# Shaping a nanobody against YdeE

YdeE is a transcriptional regulator from Bacillales, and the sequence used here may represent one domain of it. The binding site combines a helix bearing a histidine and several acidic residues with a neighbouring aromatic patch and loop.

Target sequence: MMLLDDIEIVMKPEIKLVGYQAQASLNEDIQGNIVRNLRAKLKLDAPHVPNMKDAGMYLIQIYPDVEWTPDVVFTHIVAIEVQESQQIAEQMITHTVPAGRFIRFIHAGSEAEIDETYHAVNDWLVNNGYDEPRAFDMEHWAEAMLSGEEETQIQIYVPI

Starting nanobody: QVQLQESGGGLVQAGGSLRLSCAASGRTDGILAIGWFRKAPGKEREFVAAIYRSSGNAYYADSVKGRFAFSRDNAKNTVYLQMNSLKPEDTAVYYCVANTNPFTALTTEKGYDYWGQGTQVTVSS

Numbering runs sequentially along each chain and follows no antibody scheme. Every structure described, and every gain, loss or neutral effect, is a computational estimate rather than a measurement.

At the start, the binder's second complementarity-determining region (CDR2) meets target E116 and H119. CDR3 follows that helix to target D123 and sets its own P102 and F103 against target W68. Each step mutates the working design, the best so far.

## The CDR3 tip and its flanks

Step 1 tries P to A at position 102 with F to Y at position 103; binding drops sharply, per the model. The variant cannot be placed reliably, so its contacts are unknown. Losing the proline ring against target L26, W68 and D115 may be responsible, but so may the added hydroxyl. Neither mutation is kept.

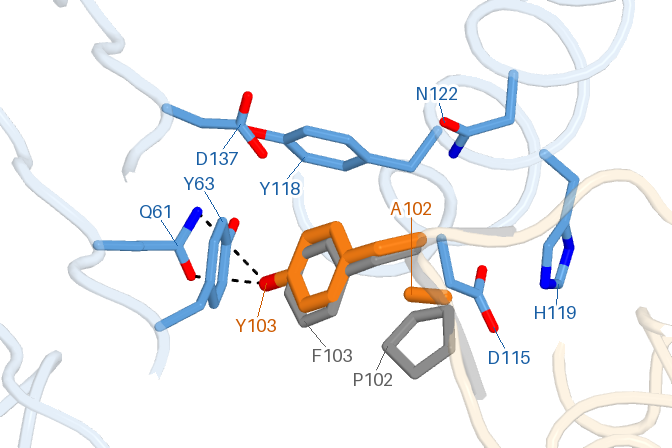
P to A at position 102 and F to Y at position 103, with old side chains gray, new ones orange, and target residues including Y63, D115 and Y118 blue. Each close-up shows one of several predicted models, with close polar atoms joined by dashes; some don't hold up in repeat predictions, and the text doesn't count them.

In step 2, F to R at position 103 is flagged as a predicted affinity gain. Arginine still lies against target Y63 and W68, although phenylalanine's contacts with Q61, F74, Y118 and N122 disappear. Its flat, charged end plausibly suits an aromatic patch with acidic neighbours such as target D137. R103 enters the working design.

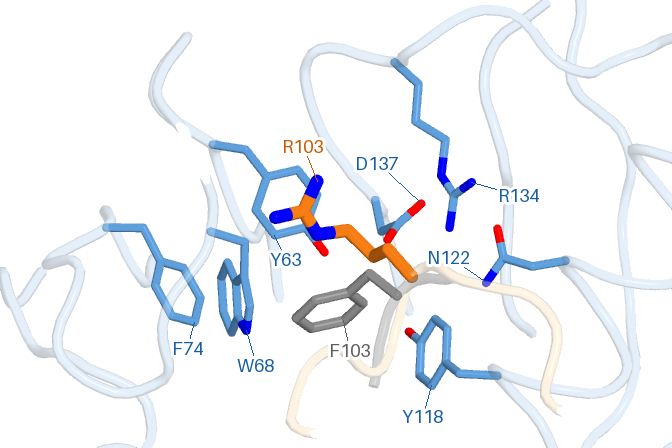
F to R at position 103, with target Y63, W68, Y118 and D137.

Predicted affinity for the step 3 variant, Y to F at position 52 with A to S at position 105, goes down. In CDR2, F52 still touches target E116 and H119 but lacks tyrosine's hydrogen bond to H119. In CDR3, S105 gains one to target D123. The exchange appears unfavorable, though either mutation could be responsible, and both are discarded.

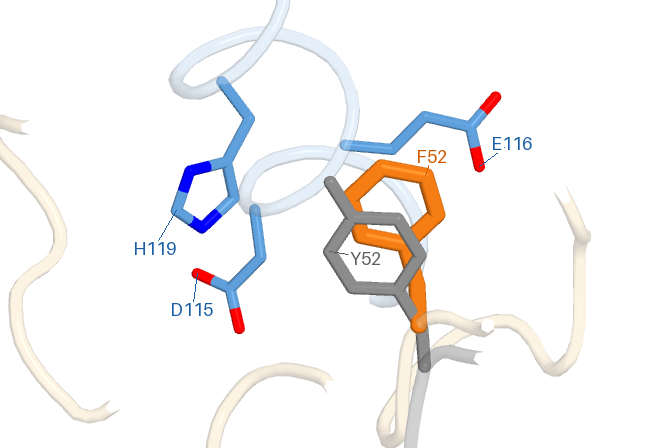
Y to F at position 52, with target D115, E116 and H119.

Step 4 combines G to F at position 30 with T to S at position 104. All told, the variant is expected to bind more strongly. In CDR1, F30 rests against target N27, replacing glycine's backbone hydrogen bond, while S104 only grazes the helix, as threonine does. Binder P102 also gains contact with target L26 and D115, and binder R103 a hydrogen bond to target Q61. The credit cannot be divided, and both mutations carry forward.

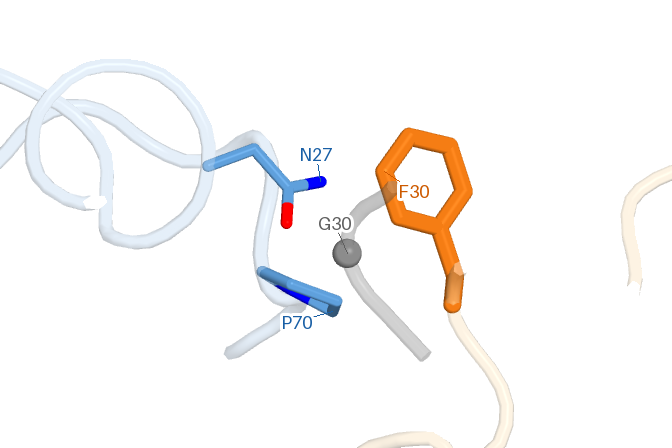
G to F at position 30, with target N27 and P70.

## CDR3 along the helix

Step 5 tries L to V at position 106; modelled binding falls steeply. Both residues touch target H119 and make a backbone hydrogen bond to D123, so the contacts do not explain the loss. The shorter, β-branched valine may fit the loop less well. Leucine stays.

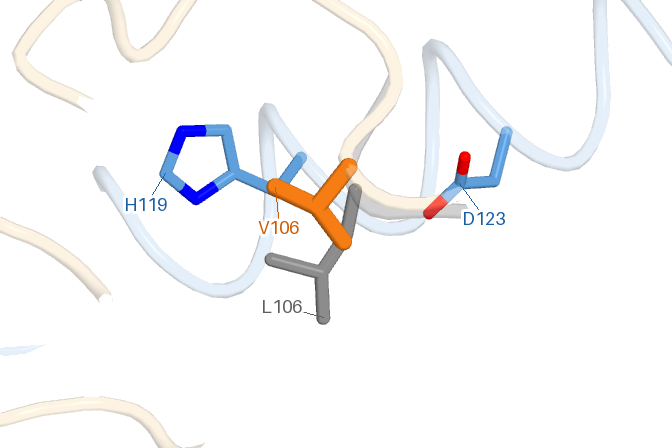
L to V at position 106, with target H119 and D123.

In step 6, A to P at position 105 registers as a computed gain in affinity. Proline keeps alanine's contacts with target N122 and D123 and also reaches V126. Its ring probably adds nonpolar contact while restraining the loop. Meanwhile, binder F30 moves from target N27 onto T69 and P70, and binder R27 forms a salt bridge with target D71. P105 is adopted.

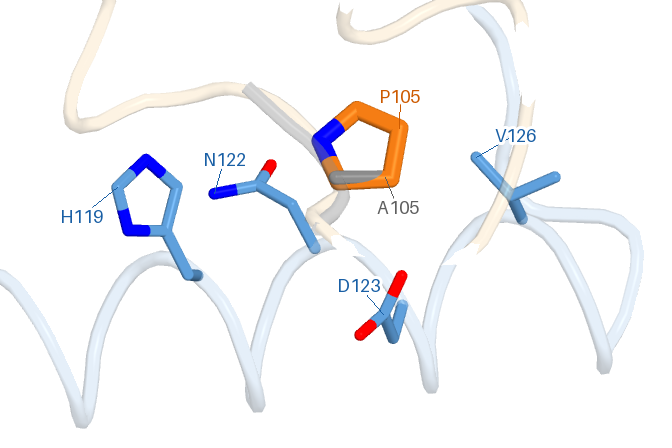
A to P at position 105, with target N122, D123 and V126.

Predicted affinity for the step 7 variant, N to K at position 101, declines. Lysine preserves both the contact with target W68 and the backbone hydrogen bond to H119. The cause is therefore unclear, though extra length or charge may be unwelcome. Asparagine remains.

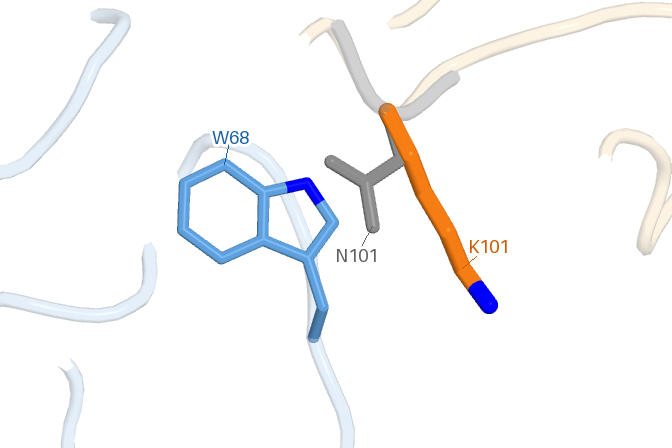
N to K at position 101, with target W68.

Step 8 changes P to S at position 105, and overall the variant is predicted to bind far more weakly. Serine adds a hydrogen bond to target D123 but no longer reaches V126, and binder F30 loses target T69 and D71. A polar bond here seems a poor substitute for the ring, so proline stays.

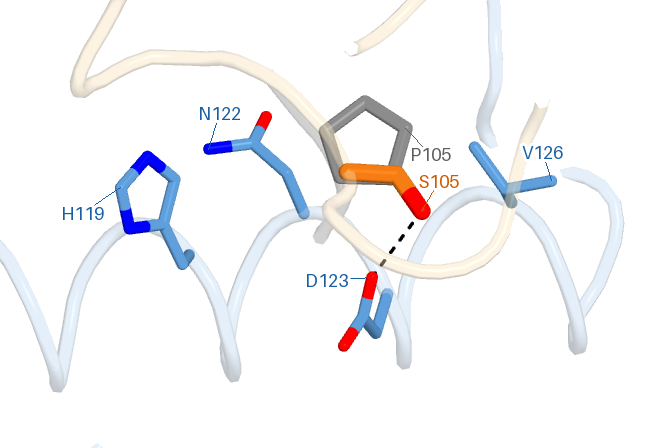
P to S at position 105, with target N122, D123 and V126.

## Around target E116 and the W68 loop

Step 9 tries D to A at position 29 with Y to K at position 52; binding drops greatly, per the model. Position 29 loses its faint contact with target N27. K52 keeps a hydrogen bond to target H119 but gives up tyrosine's packing against E116, and forms no salt bridge in return. The missing ring is a plausible cause, although the mutations are not tested separately. Both are dropped.

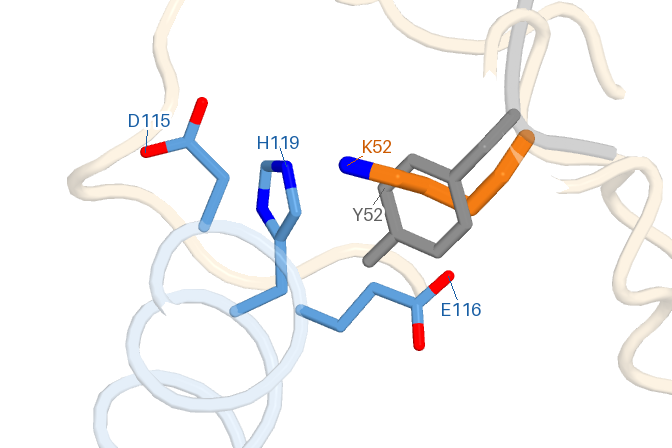
Y to K at position 52, with target D115, E116 and H119.

In step 10, F to Q at position 30 is flagged as a predicted affinity loss. Phenylalanine covers target T69, P70 and D71, whereas glutamine merely brushes N27 and P70. The backbone hydrogen bond from binder T100 to target W68 also goes, suggesting that the ring helps seat this target loop. F30 is retained.

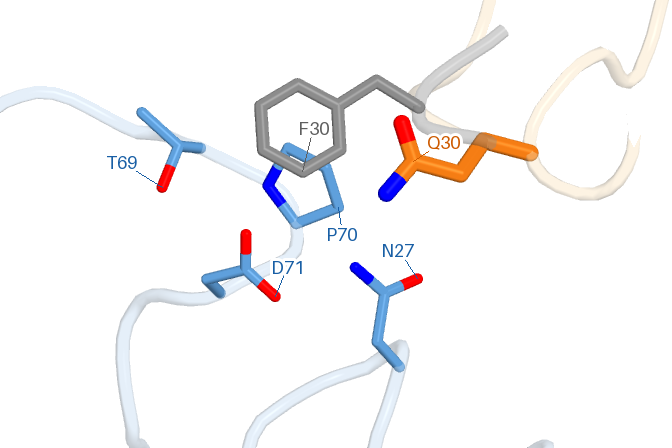
F to Q at position 30, with target N27, T69, P70 and D71.

Predicted affinity for the step 11 variant, N to S at position 101, stays about the same. Serine maintains the contacts with target W68 and H119, although binder R103 loses a salt bridge to target D115. A smaller polar residue appears sufficient, but the working design keeps asparagine.

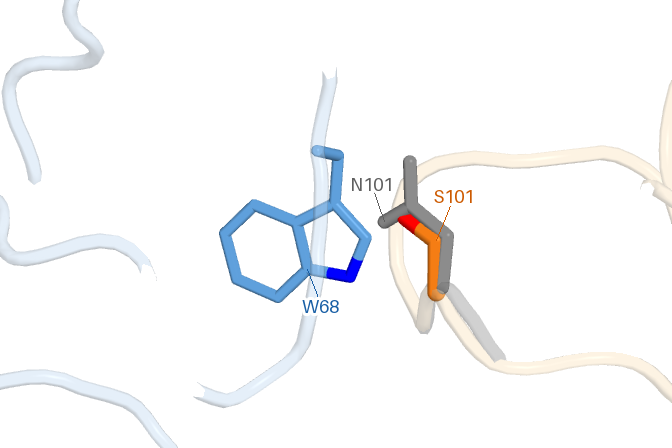
N to S at position 101, with target W68.

Step 12 changes N to S at position 57, in CDR2. All told, the variant is expected to bind much as before. Asparagine's hydrogen bond to target E116 fades to a glancing contact, perhaps tolerated because binder Y52 and S55 also engage that glutamate. N57 stays.

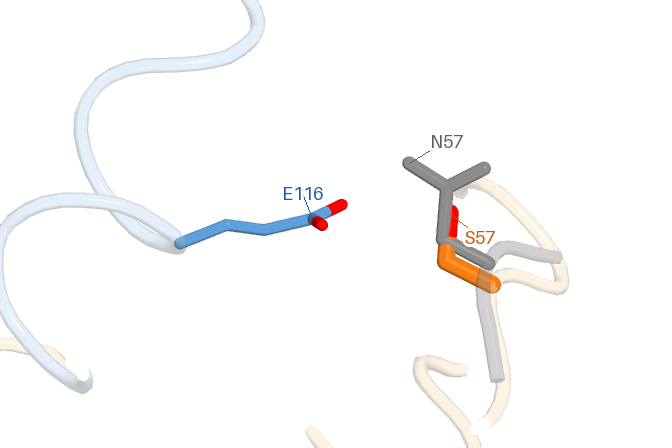
N to S at position 57, with target E116.

Step 13 tries N to Q at position 101; modelled binding drops sharply. Glutamine meets target P70 instead of W68 and loses the backbone hydrogen bond to H119. The nanobody shifts, and its R27 and F30 lose contacts with the target loop. Together with lysine and serine, this suggests that position 101 favors short side chains. The mutation is discarded.

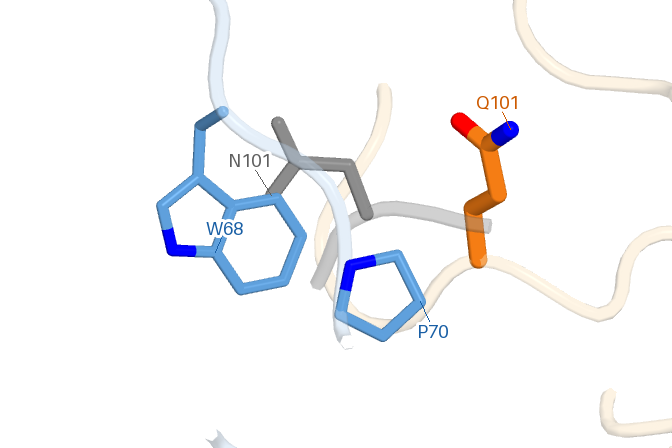
N to Q at position 101, with target W68 and P70.

## The rim of the interface

In step 14, D to Y at position 29 registers as a large computed loss of affinity. Aspartate scarcely meets target N27, while tyrosine settles against I30. Binder F30, however, leaves target T69, P70 and D71 for N27, so the new contact may displace a more valuable one. D29 remains.

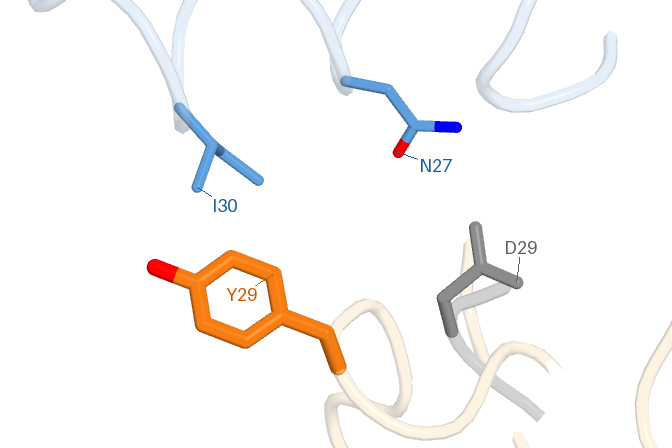
D to Y at position 29, with target N27 and I30.

Predicted affinity for the step 15 variant, Y to N at position 59 with T to K at position 107, holds roughly steady. Position 59, in CDR2, loses only a marginal contact with target E116. K107 gives up threonine's side-chain hydrogen bond to target D123 but retains the packing and backbone bond, which may matter more. Neither mutation is adopted.

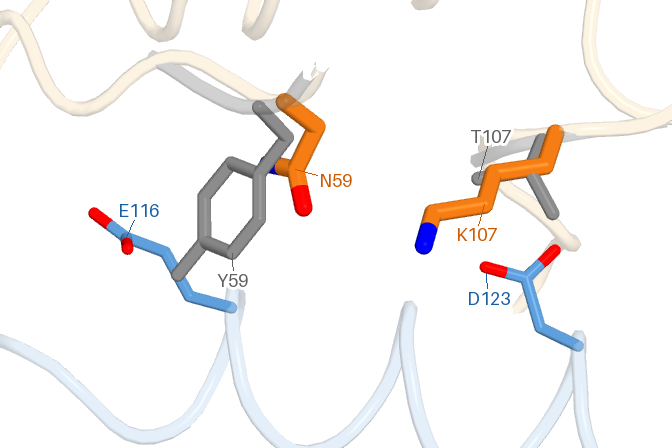
Y to N at position 59 and T to K at position 107, with target E116 and D123.

Step 16 pairs S to Q at position 104 with P to E at position 105. Overall, the variant is predicted to bind much more weakly. Q104 remains peripheral, and E105 still touches target N122, D123 and V126, but binder Y52 loses its hydrogen bond to target H119. Glutamate may loosen CDR3 or repel target D123, and the larger glutamine could also contribute. Both are set aside.

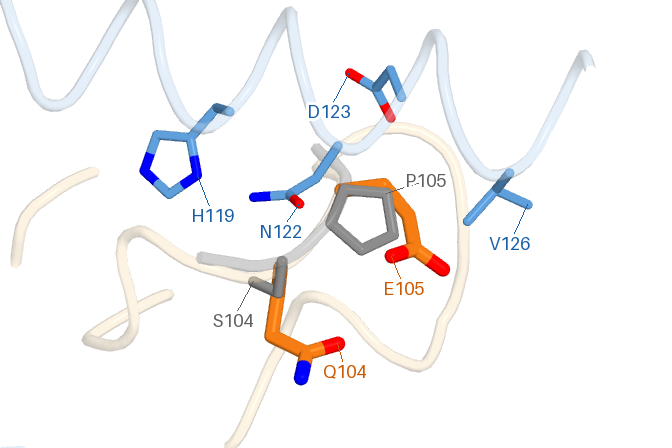
S to Q at position 104 and P to E at position 105, with target H119, N122, D123 and V126.

Step 17 tries F to L at position 30; binding drops, per the model. Leucine only skims target N27, P70 and D71, and binder T100 again loses its backbone bond to target W68. Since polar glutamine and nonpolar leucine both fall short, the broad aromatic face probably matters. Phenylalanine stays.

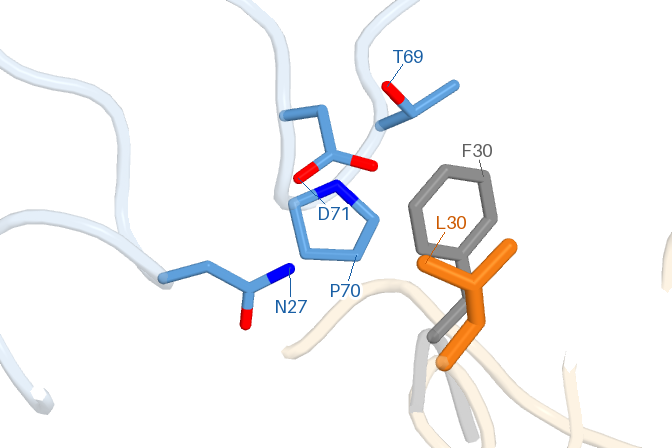
F to L at position 30, with target N27, T69, P70 and D71.

## The interface as a whole

The best design, reached in step 6, carries G to F at position 30, F to R at position 103, T to S at position 104 and A to P at position 105. Its predicted binding is far better than the starting nanobody's, and its interface is modelled with confidence.

Final sequence: QVQLQESGGGLVQAGGSLRLSCAASGRTDFILAIGWFRKAPGKEREFVAAIYRSSGNAYYADSVKGRFAFSRDNAKNTVYLQMNSLKPEDTAVYYCVANTNPRSPLTTEKGYDYWGQGTQVTVSS

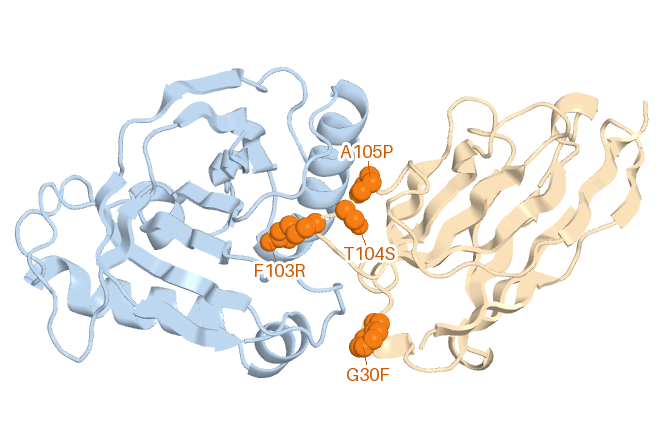
The final complex, with the target pale blue, the binder pale orange and side chains that differ from the start as orange spheres.

The predictions favor a binder that engages both the target's helix and its W68 loop. At binder position 103 they prefer arginine, which in the final model lies against target Y63 and Y118, hydrogen-bonds to Q61 and Y63, and forms salt bridges with D115 and D137. Along the helix they favor a rigid proline at binder position 105, with leucine at 106 and probably tyrosine at 52 against target H119. Facing the loop, they favor an aromatic ring at position 30, a short polar residue at 101 and, less certainly, proline at 102.

Binder positions 57, 59 and 107 appear to tolerate the substitutions tried. The predictions argue against long side chains at 101, a bulky ring at 29, valine at 106 and polar replacements for the proline at 105, even one that adds a hydrogen bond.